Q: These are the starting sequences.

Target, carbon monoxide dehydrogenase from Acidobacteriota (possibly one domain of it): MKIKGQQTLTTPREQVWEALLDPGVLARALPGCQALDPVGENHYKIRMKLALAAVQGLFEGKILLQDVQPPNNYKLHIEGAGKVGFVNGEGHFHLEKLSDVETVVHYEGDVRIGGMIASVGQRLMDMTSKMMIRKFFVSLKEILSEQ

Binder, a 94-residue minibinder: DIDLLLRKGGSAAVIFMGIDDSDFEDIDTDDLEYLLEYVKIFYDNIDRYFDENGRLVLKDADGNIYSFRSDKEKLEEKLEKMIENLEEELEERQ

Predicted complex (target, then binder):
Amino acid sequence: MKIKGQQTLTTPREQVWEALLDPGVLARALPGCQALDPVGENHYKIRMKLALAAVQGLFEGKILLQDVQPPNNYKLHIEGAGKVGFVNGEGHFHLEKLSDVETVVHYEGDVRIGGMIASVGQRLMDMTSKMMIRKFFVSLKEILSEQ
Amino acid sequence: DIDLLLRKGGSAAVIFMGIDDSDFEDIDTDDLEYLLEYVKIFYDNIDRYFDENGRLVLKDADGNIYSFRSDKEKLEEKLEKMIENLEEELEERQ
Repeated sequence: MKIKGQQTLTTPREQVWEALLDPGVLARALPGCQALDPVGENHYKIRMKLALAAVQGLFEGKILLQDVQPPNNYKLHIEGAGKVGFVNGEGHFHLEKLSDVETVVHYEGDVRIGGMIASVGQRLMDMTSKMMIRKFFVSLKEILSEQ
Repeated sequence: DIDLLLRKGGSAAVIFMGIDDSDFEDIDTDDLEYLLEYVKIFYDNIDRYFDENGRLVLKDADGNIYSFRSDKEKLEEKLEKMIENLEEELEERQ
């Protein structure tokens, strides 16, 4: 599954960068995140509870940040698994400064999904991932506006 | 083909969290219509996904069978809310 898009934030690039690297902020913004624990430099253990209509999907996983170049970009590797499926992939974030108060976050990734959650089909999975990404950025915008 | 949708749909009818409460702004109308059709088929045929012991039974694309304890009435309520939200969004776009 290929992911690509961008979001414009009314926040200086350095603030956006600090928020995207703050595990406390990420844990609040990631849909379904139950815990995001640092386990090393640029290395996190994540637990998520995904509400799959009829069942609770508990996922545990790892996130590794690579090629971190403040305040511009980083890459990430993700893996996660639970009873109803697994996910494995890579991502890249790039922060573009539009002005002293506006930032565009460019994101792209390649994610492999298996098990029962892959059975929803490519079209529904694409819609769901877009909605989850938008929820993340809505929450991130709200958190940034509190600061 | 309803039968094909129900077989793969049974495994694929599980909707990721957040769709029922989601802002549909960035999703085009054709995709919302596709989602609505899919959710309605699952809702209208929900009894087919529950076995004689009241367990939710789903299949994945490889034919693996997953059985879950599930509250059918709560699932029906989630699907009804989803349908309502999708229909309202689609009406607003007309």

What is the site like?

A: All structures and binding effects here are computed, and none is measured. The target offers a greasy helical surface, including Met116, Leu124, Met127 and Met131, bordered by the positive Arg123 and Arg134. Its loops around Leu52 and Val84 lie alongside. The binder covers this with helices, an acidic loop and a pair of strands. Each mutant is compared with the baseline, the best design so far.

Q: The first mutant has G18M and D23S. Binder Gly18, in the first helix, grazes target Lys135, while loop residue Asp23 rests on target Arg134 with a backbone hydrogen bond. Do the changes strengthen binding?

A: No, predicted binding stays about the same, and the baseline stands. Met18 lies against target Thr128 and Met131, and Ser23 hydrogen-bonds to Arg134. The binder shifts, however, and its Phe16 and Ile19 lose contacts with Thr128 and Met131, so the new packing may merely replace the old.

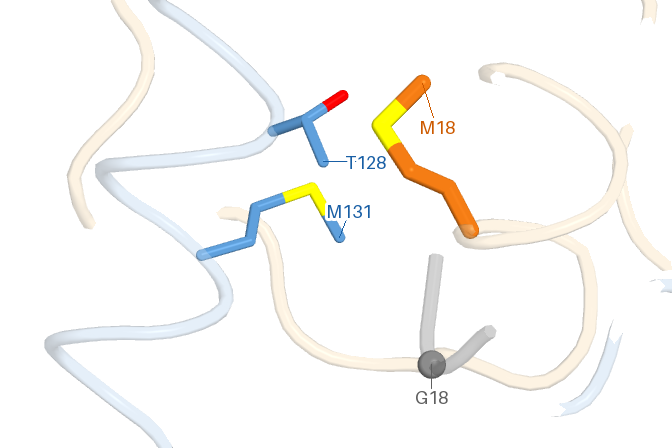
G18M beside target Thr128 and Met131, with the old side chain gray, the new one orange and target residues blue. These views use one predicted model apiece and draw its polar contacts as dashes; the description keeps to bonds found in a majority of the models.

Q: Binder Ala12, in the first helix, brushes target Val120 and Leu124, and Tyr38, in the second, sits on Leu124. Following A12V and Y38F, how does the binder compare?

A: It is predicted to bind comparably, so neither change is kept. Val12 only skims target Leu52. Phe38 still covers Leu124, which suggests that this contact needs no hydroxyl.

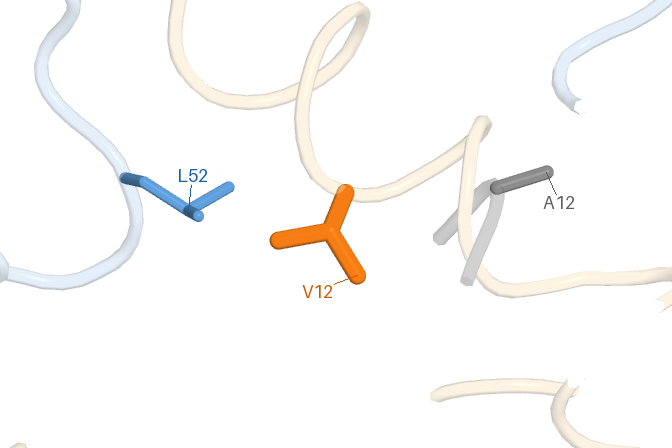
A12V with target Leu52.

Q: Binder Phe24, in the loop, leans on target Met131, and Asp60, in the first strand, on target Met116. Is a mutant with F24N and D60Y a downgrade?

A: Yes, a large predicted downgrade, with no reliable placement on the target. Asparagine may be too small and polar to cover methionine, or tyrosine may crowd the Met116 region. The two effects cannot be separated.

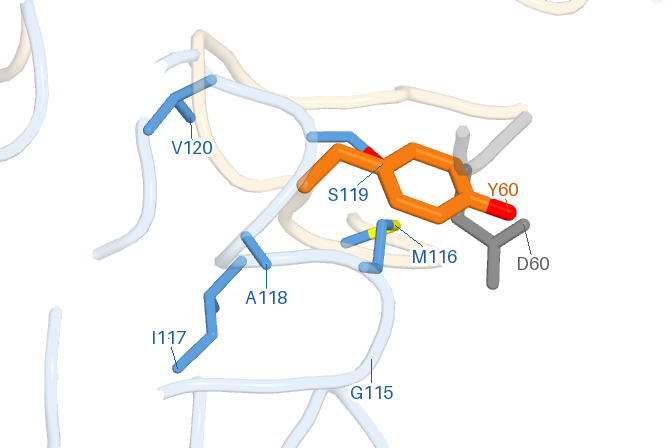
D60Y against target residues Gly115 to Val120.

Q: Binder Phe16, in the first helix, touches target Thr128, and Leu35, in the second, touches target Leu124 and Met127. Where does a mutant with F16W and L35R stand?

A: Far behind the baseline in the predictions, again without a trustworthy bound arrangement. Arginine would bring charge onto a greasy patch near target Arg123, and tryptophan needs extra room. Either could be responsible.

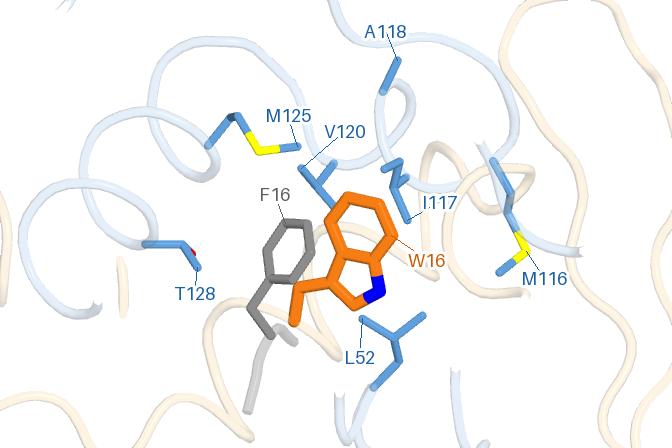
F16W among target residues including Leu52, Val120, Met125 and Thr128.

Q: F16L alone puts a smaller side chain at that Thr128 contact. Is this mutant worse at binding?

A: No, the two are predicted to be comparable, and the baseline stays. Leu16 meets target Leu52 instead, while binder Val14 moves from Leu52 to target Met116 and Ile117. It looks like an even exchange of hydrophobic contacts.

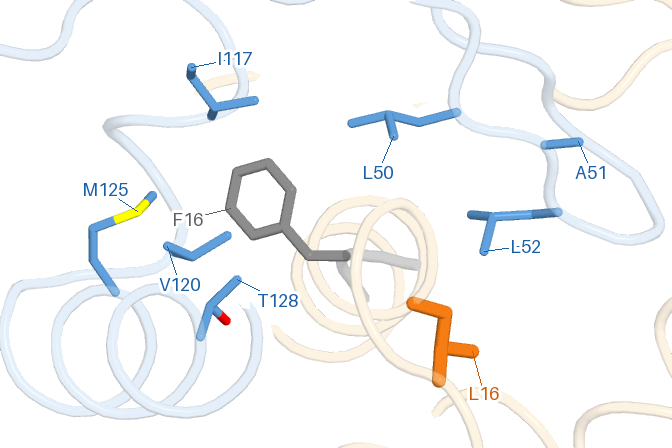
F16L with nearby target residues, including Leu52 and Thr128.

Q: Binder Ile19, in the loop, lies against target Thr128 and Met131. Does I19V strengthen binding?

A: Yes, predicted binding is stronger, and this mutant becomes the baseline. Val19 keeps Met131 and gives up Thr128. The smaller side chain may settle more easily in this setting, but the contacts offer no clear explanation.

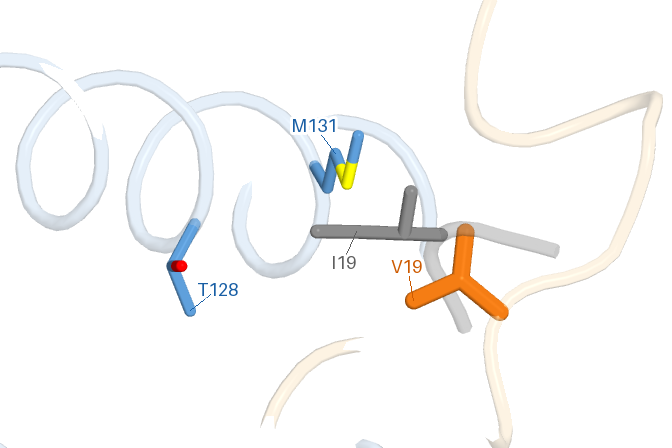
I19V beside target Thr128 and Met131.

Q: In the binder's loop, Asp26 forms a salt bridge with target Arg134, and in its second strand, Tyr66 rests on target Met116. Following D26Y and Y66E, how does it compare?

A: It is predicted to bind better, and both changes carry forward. Tyr26 spreads across target Met131, Arg134, Lys135 and Val138, with a backbone hydrogen bond to Arg134. Glu66 still touches Met116. Binder Asp28 now pairs with target Lys130 and Arg134, and Asp31 with Lys130, although Val19 leaves Met131.

A ring suits the long carbon stems of arginine and lysine, and neighboring acids can take over the charge pairing. That is a plausible reason, but neither change is tested alone.

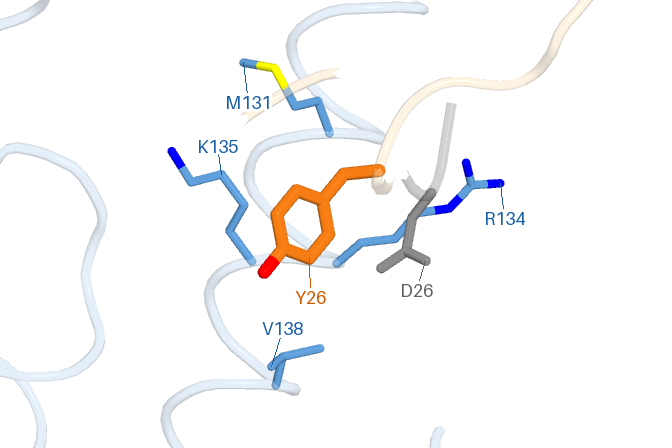
D26Y with target Met131, Arg134, Lys135 and Val138.

Q: Binder Ile27, in the loop, contacts target Met127 and Met131, and Leu58, in the first strand, contacts target Met116. Is a mutant with I27L and L58I a downgrade?

A: Yes, a predicted downgrade, so it is dropped. Both new residues keep the same partners, but binder Leu35 loses target Leu124, and some contacts appear elsewhere. Since only the branching differs, side-chain shape probably matters at one or both positions.

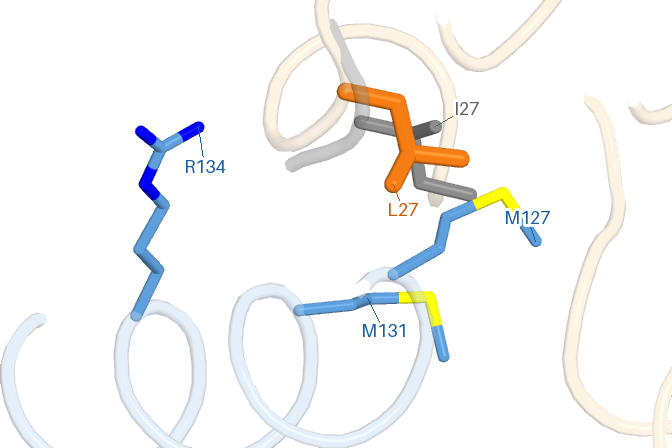
I27L near target Met127, Met131 and Arg134.

Q: Binder Tyr34, in the second helix, covers target Arg123 and Leu124. Where does Y34D stand?

A: Behind the baseline in predicted binding. Asp34 gains a salt bridge with Arg123 but no longer reaches Leu124, and binder Leu35 comes away from Leu124 and Met127. The charge pair apparently does not repay the lost packing.

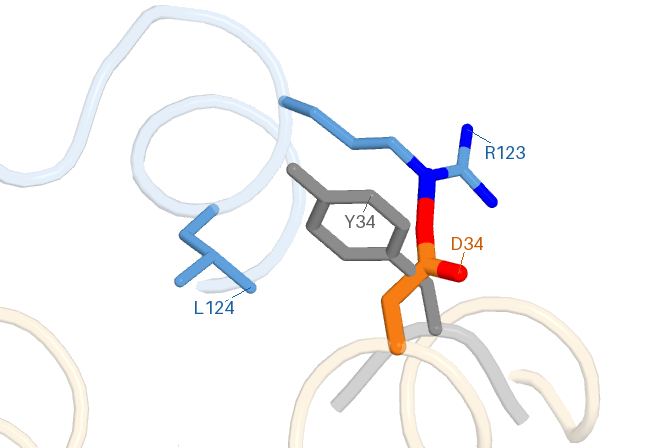
Y34D with target Arg123 and Leu124.

Q: In the current baseline, binder Phe16 has no lasting target contact, and Val19 just brushes target Met127. Is a mutant with F16L and V19I worse at binding?

A: No, it is predicted to be better, and it becomes the baseline, with isoleucine restored at position 19. Leu16 also lacks a lasting contact, and Ile19 only brushes Met127. Elsewhere, binder Asp1 meets target Gly121 and hydrogen-bonds to the backbone of Gln122, while binder Ser11 bonds to the backbone of Met116. A few contacts go, including the bridge from binder Asp28 to Lys130.

The benefit may be indirect, through the seating of the first helix. Context evidently matters, because earlier F16L is neutral and valine is favored at 19.

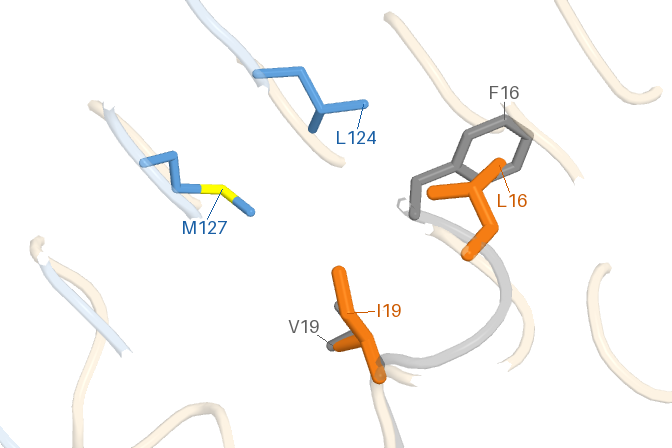
F16L and V19I near target Leu124 and Met127.

Q: Binder Tyr26 spans target Met131, Arg134, Lys135 and Val138. Binder Tyr38 sits on target Leu124 and now hydrogen-bonds to the backbone of Val120. Do Y26K and Y38P strengthen binding?

A: No, predicted binding gets much weaker. Lys26 keeps only Arg134, placing like charges together, and Pro38 has no stable contact. The binder shifts and its Asp1 loses contacts. Charge repulsion, lost ring packing and proline's disruption of a helix could all contribute.

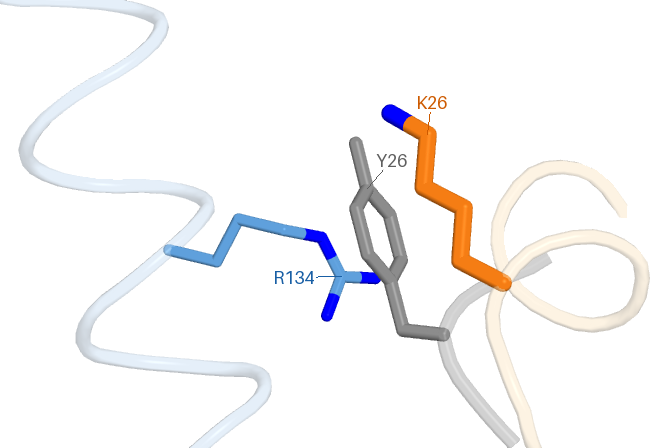
Y26K beside target Arg134.

Q: Binder Tyr38 has those same contacts, and Ile65, in the second strand, grazes target Met116. Following Y38F and I65V, how does the binder compare?

A: It is predicted to bind comparably, leaving the baseline in place. Phe38 retains Leu124 without the hydrogen bond, and Val65 makes no lasting contact. The ring again seems to matter more than the hydroxyl.

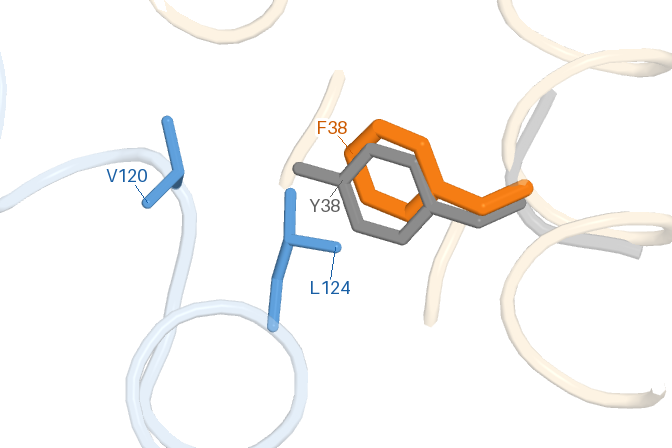
Y38F with target Val120 and Leu124.

Q: Binder Val14, in the first helix, nestles against target Leu52, Val55 and Ile117. Binder Phe68, in the second strand, meets target Val55, Lys83 and Val84. Is a mutant with V14W and F68Y a downgrade?

A: Yes, the prediction is a downgrade. Trp14 adds target Val84 and Met116, but Tyr68 keeps only Val55, and binder Ile15 loses Ile117. The bulky tryptophan may displace its neighbors, or the added hydroxyl may fit poorly.

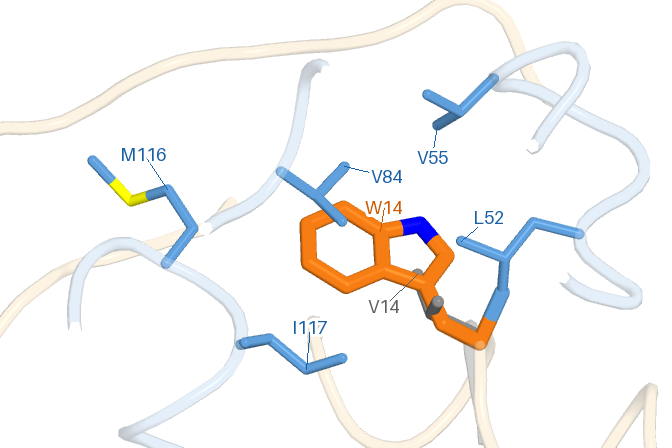
V14W among target Leu52, Val55, Val84, Met116 and Ile117.

Q: Binder Tyr34 now rests on target Arg123, while Tyr38 holds target Val120 and Leu124. Where does a mutant with Y34P and Y38N stand?

A: Far behind the baseline in the predictions. Pro34 still touches Arg123 and Asn38 touches Leu124, but the hydrogen bond to Val120 disappears, as do contacts from binder Asp1 and Lys8. Proline may distort the second helix, and asparagine is probably a poor cover for leucine.

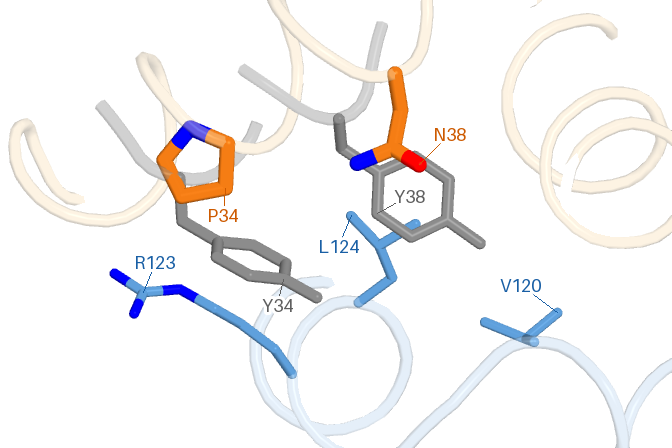
Y34P and Y38N with target Val120, Arg123 and Leu124.

Q: Binder Ile27 lies on target Met127 and Met131, and binder Leu35 on Met127. Is a mutant with I27V and L35A worse at binding?

A: Yes, it is predicted to be much worse. The smaller residues reach the same methionines, but the binder shifts and loses contacts at its Asp1 and Lys8. Trimming both side chains probably leaves this patch underfilled.

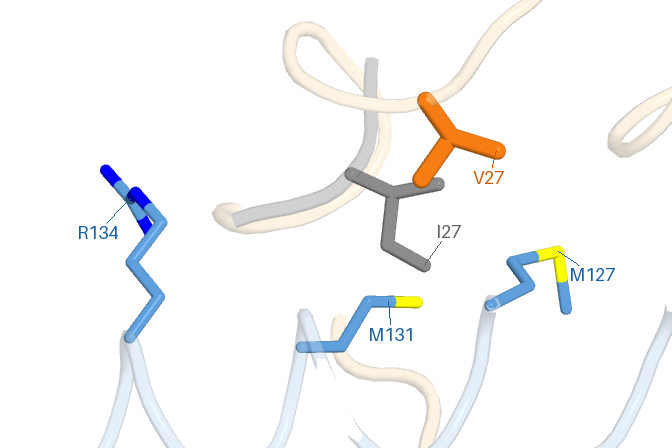
I27V near target Met127, Met131 and Arg134.

Q: Binder Met17, in the first helix, skims target Ala51 and Ala54. Binder Asp23 now touches target Met131 and forms a salt bridge with Lys135. Do M17S and D23Y strengthen binding?

A: No, predicted binding gets weaker. Ser17 contacts target Leu52. Tyr23 covers target Met131, Arg134, Lys135 and Val138, but the salt bridge goes and binder Tyr26 loses Met131. The tyrosines may compete for one surface, though the loss of Met17 could also matter.

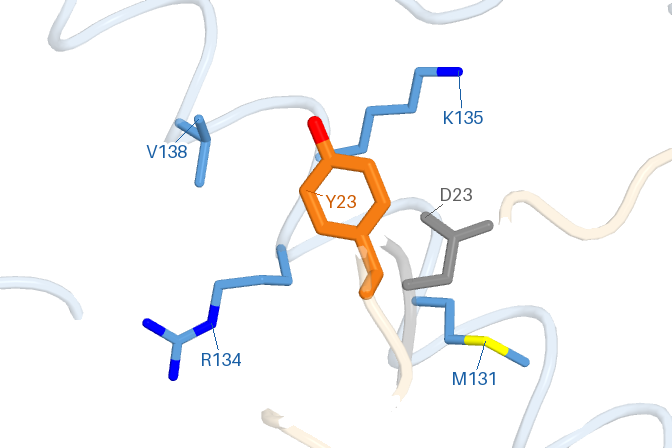
D23Y with target Met131, Arg134, Lys135 and Val138.

Q: Which design comes out best?

A: The one carrying F16L, D26Y and Y66E, with position 19 back at isoleucine. It is predicted to bind far better than the start, with a confidently modelled interface.

Its sequence is: DIDLLLRKGGSAAVILMGIDDSDFEYIDTDDLEYLLEYVKIFYDNIDRYFDENGRLVLKDADGNIESFRSDKEKLEEKLEKMIENLEEELEERQ

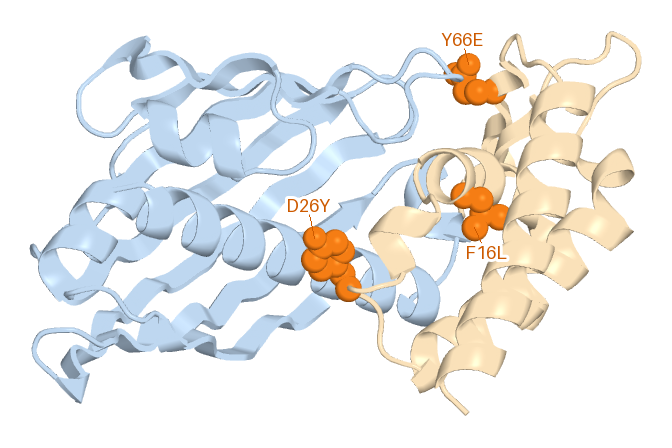
The final complex, with the target pale blue, the binder pale orange and side chains that differ from the start as orange spheres.

Q: What does this target want from a binder?

A: The predictions favor well-fitted hydrophobic packing edged with acids. On the binder, that means Ile27 and Leu35 on target Met127, Tyr34 on Arg123, and tyrosine or phenylalanine at 38 on Leu124. Binder Tyr26 covers the target surface from Met131 to Val138, while binder Val14, Ile15, Leu58 and Phe68 cover the region around target Val55, Val84, Met116 and Ile117. Binder Asp23, Asp28 and Asp31 pair with target Lys135, Arg134, Lys130 and Arg123, and binder Asp1 and Ser11 add hydrogen bonds to the target's backbone.

The predictions disfavor trading the ring at 34 for a salt bridge. With less certainty, because these changes come in pairs, they also disfavor positive charge at 26 or 35, proline in the second helix, smaller or reshaped side chains against the methionines, and extra bulk where a neighbor already covers the surface.